User: A tyrosine stands out from a largely hydrophobic, helical patch on L-2-amino-thiazoline-4-carboxylic acid hydrolase from Bacteroides reticulotermitis. I have an 80-residue minibinder design for that site.

Target: MTSAERMLSKSRVGKLWKEQPTGIREKACQEVEKIQWCLLNGEATNHFLSTSLIPTLALYKAMQAEGYSAAEAYRKVKAAVHSAMNPTGKEWSFLFSIPLVNSYLWKAIPRILEKKFPTTGWNIQWNIQTERSLNFEMTACFYSDFFHIFQCPELTSIFCECNSICYSAIPGIRFSRNETLATSGNRCDFHLERI

Starting binder: VKGEPEKDEFFELLSAEDFSPEEKEELRELTEQMLKKFEDNYEEGKPVTITYEVEGKTETMTMTHSEYWTLKRFKDAVNN

Folding the sequences together gives this model.
Amino acid sequence: MTSAERMLSKSRVGKLWKEQPTGIREKACQEVEKIQWCLLNGEATNHFLSTSLIPTLALYKAMQAEGYSAAEAYRKVKAAVHSAMNPTGKEWSFLFSIPLVNSYLWKAIPRILEKKFPTTGWNIQWNIQTERSLNFEMTACFYSDFFHIFQCPELTSIFCECNSICYSAIPGIRFSRNETLATSGNRCDFHLERI
Amino acid sequence: VKGEPEKDEFFELLSAEDFSPEEKEELRELTEQMLKKFEDNYEEGKPVTITYEVEGKTETMTMTHSEYWTLKRFKDAVNN
């Protein structure tokens, strides 16, 4: 099993990749290698690239190269990525159902988010941090930058929506947003209210 | 309890430094209580209904094996 096959198999789109005809599966491996080559020429490879971004981009391109329309390929990779996020959202939902745990975890969320979105690729700007409200914005996003570089900015929305899926599943928290960098907005805004 | 799932990104980001010493001790006591009640009553493949004490109140929940591992990993992340 090649390095590209291993990456695709273990990725958030791995199930979708395995279901594809041999031509698409092999083409996706070729796309992985091309993307990695581009990054090695100017940037260090990081963990988020290999588990999510590179495999999603590679499969999206391979599906279109082998006959899928852009819309069909987008819908399938989006569904695959979002399906892979459900277990993570269930962990948050479960922990937040436990008294004391939910309060202390809420208090820790800002630090957890700063670790998830470090300043090497994101710029969290906190507007509100209280016992009832978390409100922040981002004007830089590594996912948006990555897909822009590879001229597939439409894929950014898939990963912006992953946060919505996770936060919307948590009992006792209301999540909302008005803008994303994946649309024509200048920022992603995040509003969490504790009920 | 057997069948531990693969680690995920959530627990790699959560650490003991995210909580005060007092918070860690309270979380340790609560999670140890809940985990023991699950372990004492677990039958392979079956959820366990536990009753536990928290903040001076009695709470009841039904935990799956997957939720048991989530709680165990949470306890380990908080105390390490």

How do they fit together?

Model: That tyrosine, target Y104, meets binder F19, E23, E26 and L27. The binder's second helix lies against target F94 and L95, its strands cover the target's I98 to L100 loop, and its N-terminal loop runs past target E91, W92 and I112. All structures and outcomes here are computed predictions, with no experimental test behind them.

User: What does the step F11V+L14I do in the binder?

Model: Predicted affinity rises, and this becomes the current lead. In the N-terminal loop, F11 rests on target E91 and L14 on target I112. Their replacements make lighter contact, V11 with target E91 and L95, and I14 with target L105, I112 and K115. Binder D8 gains a hydrogen bond to target T88, so the beta-branched pair may help by reseating the loop.

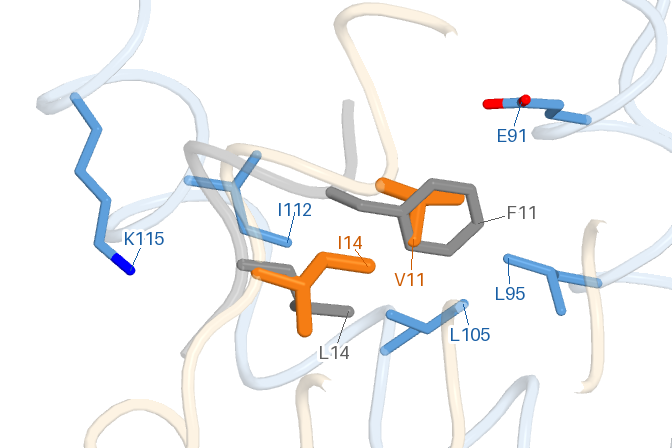
Binder L14I and F11V near target E91, L95, L105, I112 and K115, with old side chains gray, new ones orange and target residues blue. The close-ups each come from a single predicted structure, whose polar contacts are dashed; the text counts only contacts that most of the models share.

User: How about L13Q+E23Q?

Model: The ranking hardly moves, so the lead stays. Q13 keeps the leucine's contact with target K116 but lets go of I112 and K115. In the first helix, Q23 still lies against target Y104 but cannot form the salt bridge to K107. Neither loss appears costly.

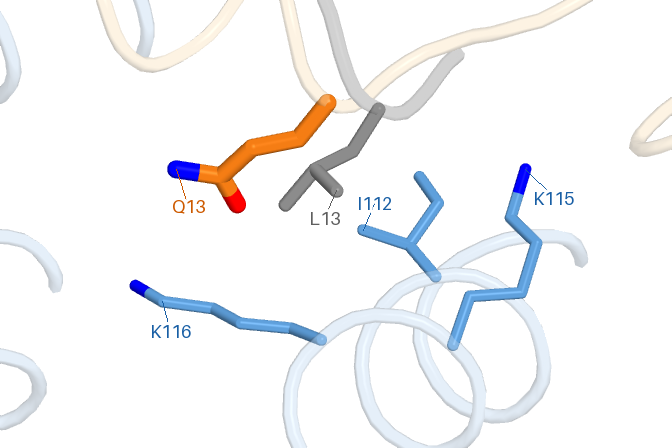
L13Q beside target I112, K115 and K116.

User: And F19L+E26F?

Model: This pair is predicted to impair binding. Loop residue F19 spans target Y104 and A108, whereas leucine reaches only Y104. F26 gives up the glutamate's hydrogen bond to that tyrosine and merely grazes target L100. Binder E9 also loses its salt bridge with target R12, and the cost cannot be assigned to either mutation alone.

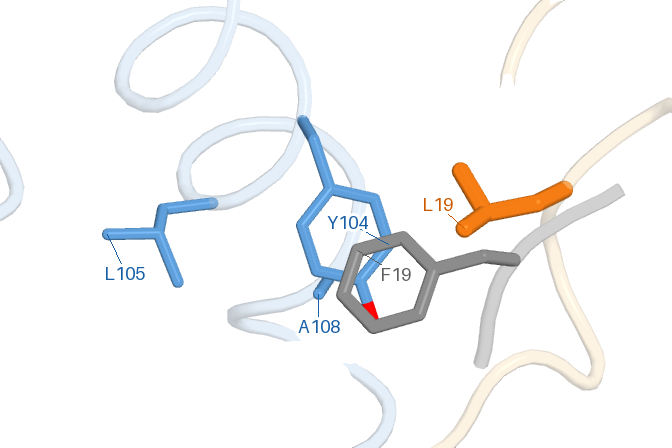
F19L with target Y104, L105 and A108.

User: What happens with E26I+L30A+L71Y?

Model: Predicted affinity falls sharply. I26 touches target Y104 without a hydrogen bond, A30 loses the leucine's packing against target L100, and Y71 in the second helix shifts from target F94 to I98. Binder M34 and V54 also lose their contacts with the target loop. Disrupted hydrophobic packing around that loop is a plausible cause.

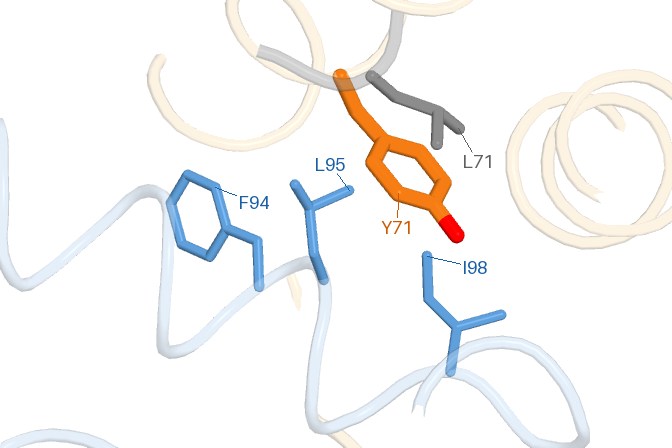
L71Y near target F94, L95 and I98.

User: What about S66F?

Model: It is a better predicted binder and becomes the current lead. The serine, in the second helix, has no steady partner, while phenylalanine lies against target P87, K90 and E91. Proline and the aliphatic stems of charged side chains offer nonpolar surface, and covering it probably explains the gain from this single mutation.

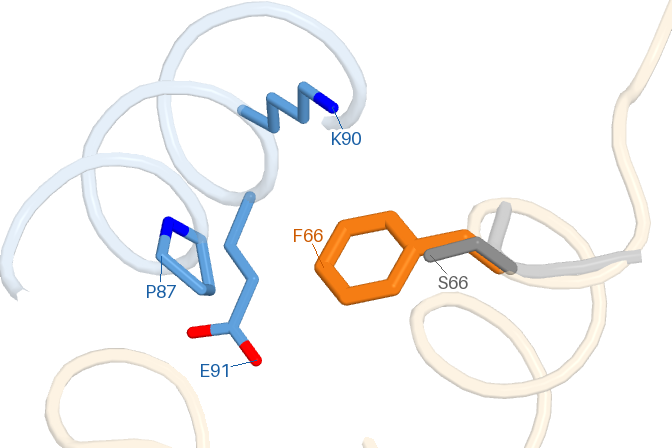
S66F alongside target P87, K90 and E91.

User: How does S15Q+F19L+V54F compare?

Model: It ranks worse and is set aside. Q15 preserves the loop's hydrogen bond to target K115, and F54 in the first strand covers target P99 and L100 as valine does. L19 again lacks the contact with target A108. Both steps containing F19L fare poorly, which suggests the aromatic ring is useful, though neither isolates it.

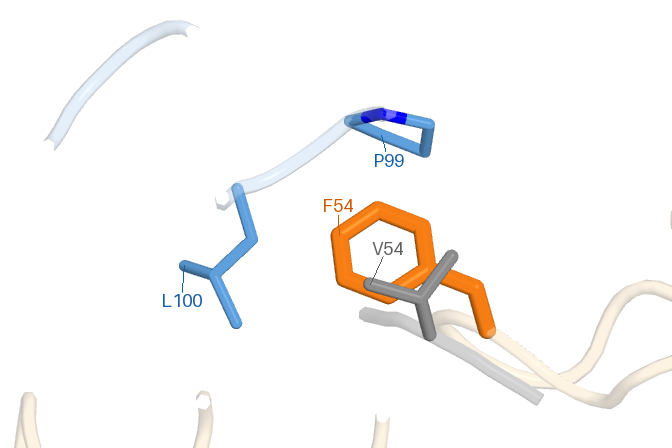
V54F next to target P99 and L100.

User: What is the effect of F10W+M61V?

Model: Predicted affinity falls. Binder F10 nestles among target W92, L95, L105 and I112, with a backbone hydrogen bond to E91. The larger tryptophan keeps W92 and I112 but trades the others for target T88, L113 and K116. In the second strand, V61 scarcely reaches target F94, which methionine covers. Either change could be responsible.

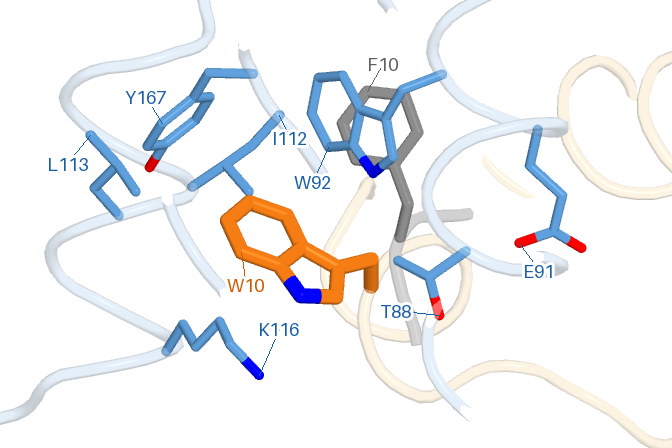
F10W among target T88, E91, W92, I112, L113 and K116.

User: And the step F10I+E23L+Y52R?

Model: It is a far poorer predicted binder. I10 contacts only target T88 and W92, leaving most of the phenylalanine's pocket. L23 keeps target Y104 without the salt bridge, and R52, like the tyrosine it replaces in the first strand, only skims the target loop. Binder V54, E55 and E59 lose their packing there, so two parts of the interface may suffer together.

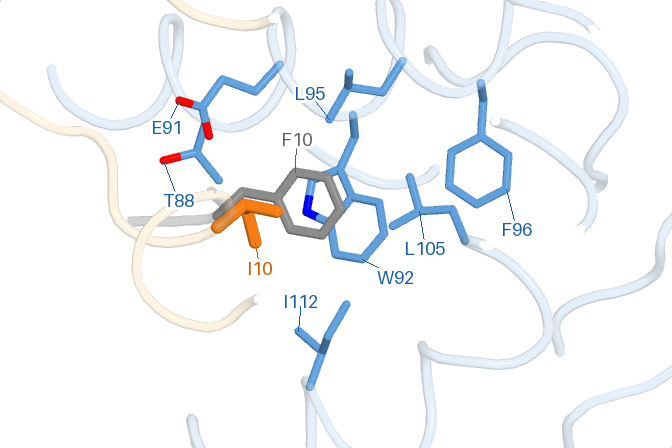
F10I with target T88, E91, W92, L95, L105 and I112.

User: What does E55I do?

Model: Predicted affinity is essentially unchanged. The glutamate, in a binder loop, leans on target L100, and isoleucine adds P99. That extra hydrophobic contact brings no evident benefit, so the lead keeps E55.

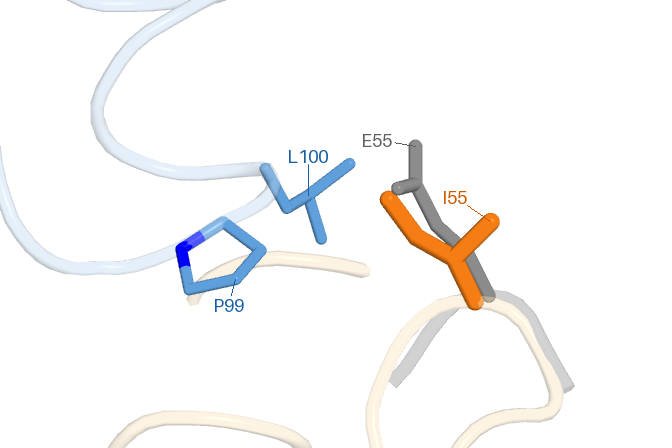
E55I beside target P99 and L100.

User: How does L27W+F74V fare?

Model: It ranks worse than the current lead. W27 in the first helix retains target V101 and Y104 and adds L105. In the second helix, F74 spans target L95, V101 and L105, but valine reaches only L95. The tryptophan may fail to make up for the missing ring, or may itself crowd the site.

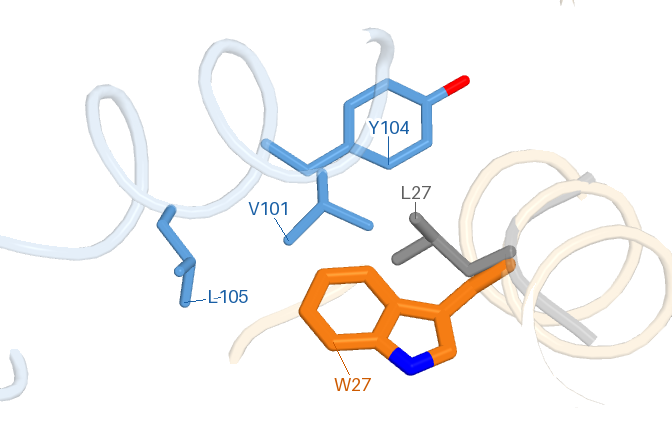
L27W against target V101, Y104 and L105.

User: What about E23F+Y52L?

Model: These mutations are predicted to impair binding. F23 stays on target Y104 without the K107 salt bridge, and L52 loses the tyrosine's light touch on target I98 and P99. Binder E26 also stops packing against target Y104, and binder L27 against target V101. Since losing the salt bridge is tolerated with Q23, disturbed packing seems the likelier cause.

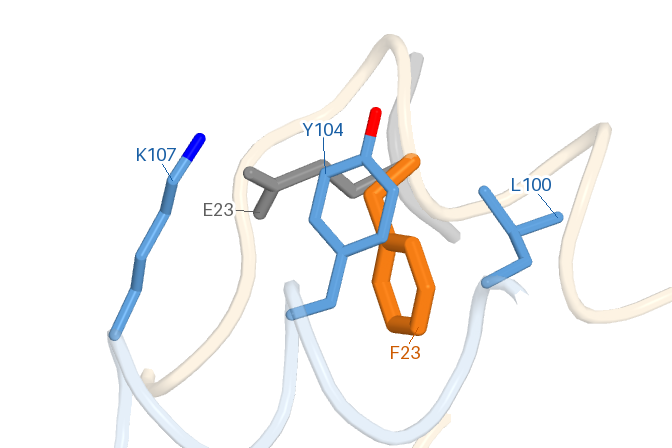
E23F near target L100, Y104 and K107.

User: And E55D?

Model: It ranks level with the lead and is not kept. The shorter aspartate only brushes target L100, where glutamate packs. Together with E55I, this suggests that the position contributes little.

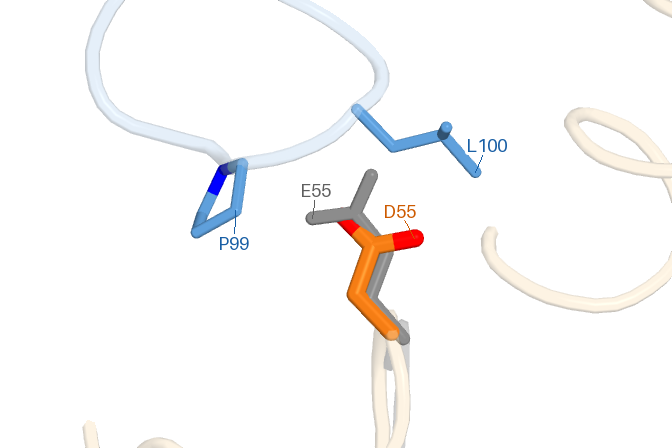
E55D with target P99 and L100.

User: What comes of D8R+F10H?

Model: Predicted affinity holds steady, and the lead stands. R8 loses the aspartate's hydrogen bonds to target T88 but removes a negative charge near target E91. H10 keeps target W92, leaves L95, L105 and I112, and finds M85, T88 and a hydrogen bond to K116. Gains and losses may cancel.

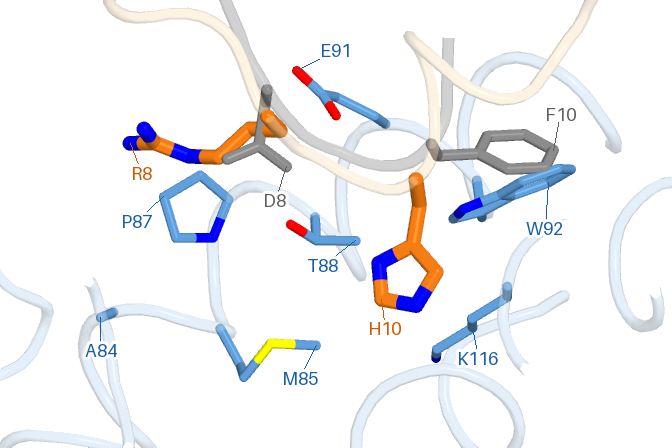
F10H and D8R among target M85, P87, T88, E91, W92 and K116.

User: How about D8G+D18N+E67T?

Model: This step is predicted to improve binding and gives the new current lead. G8 replaces an acid close to target E91 with a backbone hydrogen bond to it, and binder F10 now also reaches target F96. N18 surrenders salt bridges to target R111 and K115, while T67 lies on target F94 as the glutamate does. Less repulsion and a more adaptable loop may outweigh the lost bridges, but no mutation can take the credit alone.

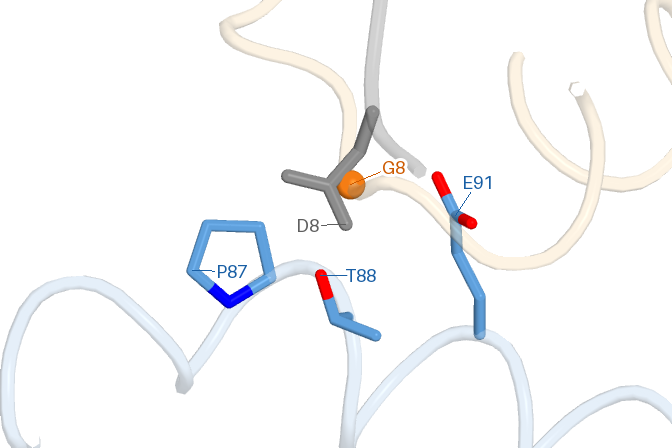
D8G beside target P87, T88 and E91.

User: What does E23T change?

Model: The design ranks about the same, so E23 stays. Threonine maintains contact with target Y104 and drops the salt bridge to K107. As a single mutation, it is clearer evidence that this bridge is dispensable.

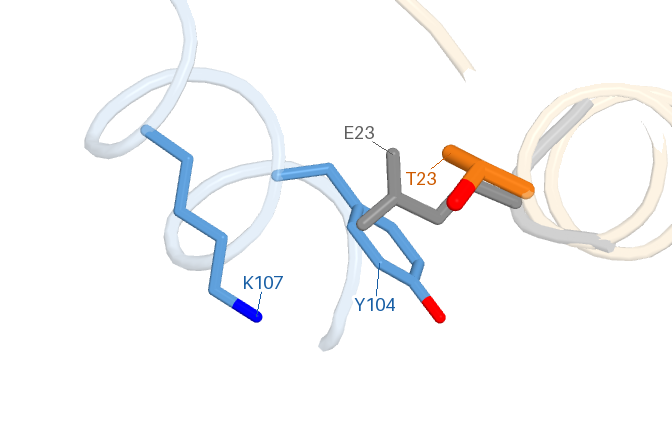
E23T next to target Y104 and K107.

User: And E26K?

Model: There is no real shift in predicted affinity, and the lead is unchanged. Lysine loses the glutamate's hydrogen bond and packing with target Y104, only grazing it and L100. That bond's loss is therefore unlikely to explain the earlier steps containing E26F or E26I.

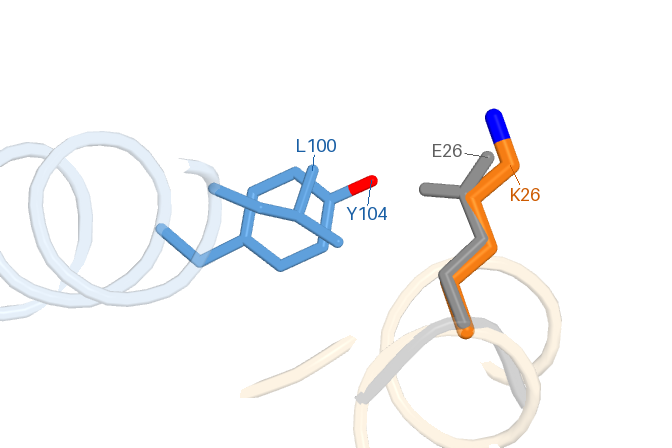
E26K near target L100 and Y104.

User: What happens with E23Q+M61K?

Model: It is a comparable predicted binder and is not carried forward. Q23 again loses only its salt bridge. K61 keeps target F94 and exchanges the methionine's contact with target I98 for hydrogen bonds to S97. Lysine's long stem probably stands in for methionine in a way that valine cannot.

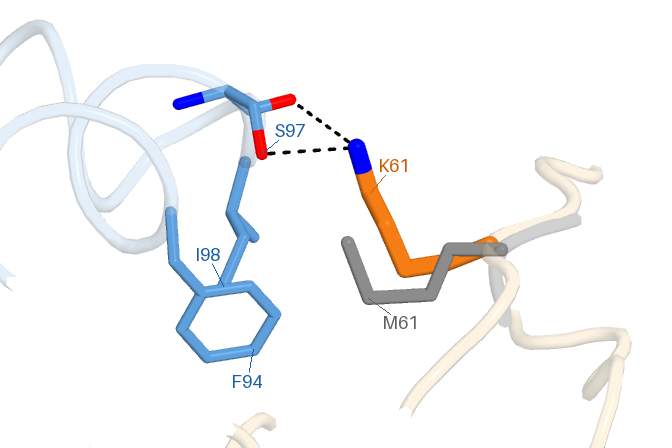
M61K with target F94, S97 and I98.

User: Which design ranks best overall?

Model: The one carrying D8G+F11V+L14I+D18N+S66F+E67T, which ranks far better than the start and has a confidently predicted interface.

Its sequence: VKGEPEKGEFVELISAENFSPEEKEELRELTEQMLKKFEDNYEEGKPVTITYEVEGKTETMTMTHFTYWTLKRFKDAVNN

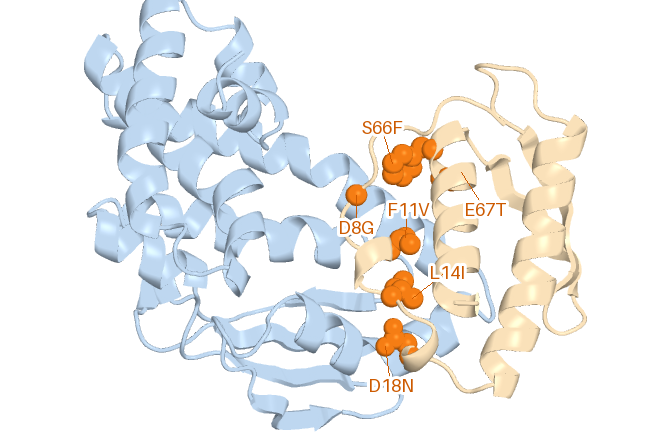
The whole complex, with the target pale blue, the binder pale orange and side chains that differ from the start as orange spheres.

User: What does this target want from a binder?

Model: The predictions favor broad, well-fitted hydrophobic cover. Binder F10 fills the pocket by target W92, L95 and I112, binder F19 and L27 flank target Y104, and binder F74 spans target L95, V101 and L105. Binder L30, Y52 and V54 line the target loop, while binder L71 and a long side chain at 61 cover target F94. Support for these comes from combined mutations. The one isolated gain is phenylalanine at binder 66, against target P87, K90 and E91.

In the binder's N-terminal loop, the favored design has glycine at 8, avoiding an acid beside target E91, and beta-branched residues at 11 and 14. Polar contacts from binder 18, 23 and 26 look dispensable, and 55 accepts acidic or hydrophobic side chains. The predictions disfavor combinations that shrink binder F19, L30, M61 or F74, put tryptophan or isoleucine at 10, or replace Y52.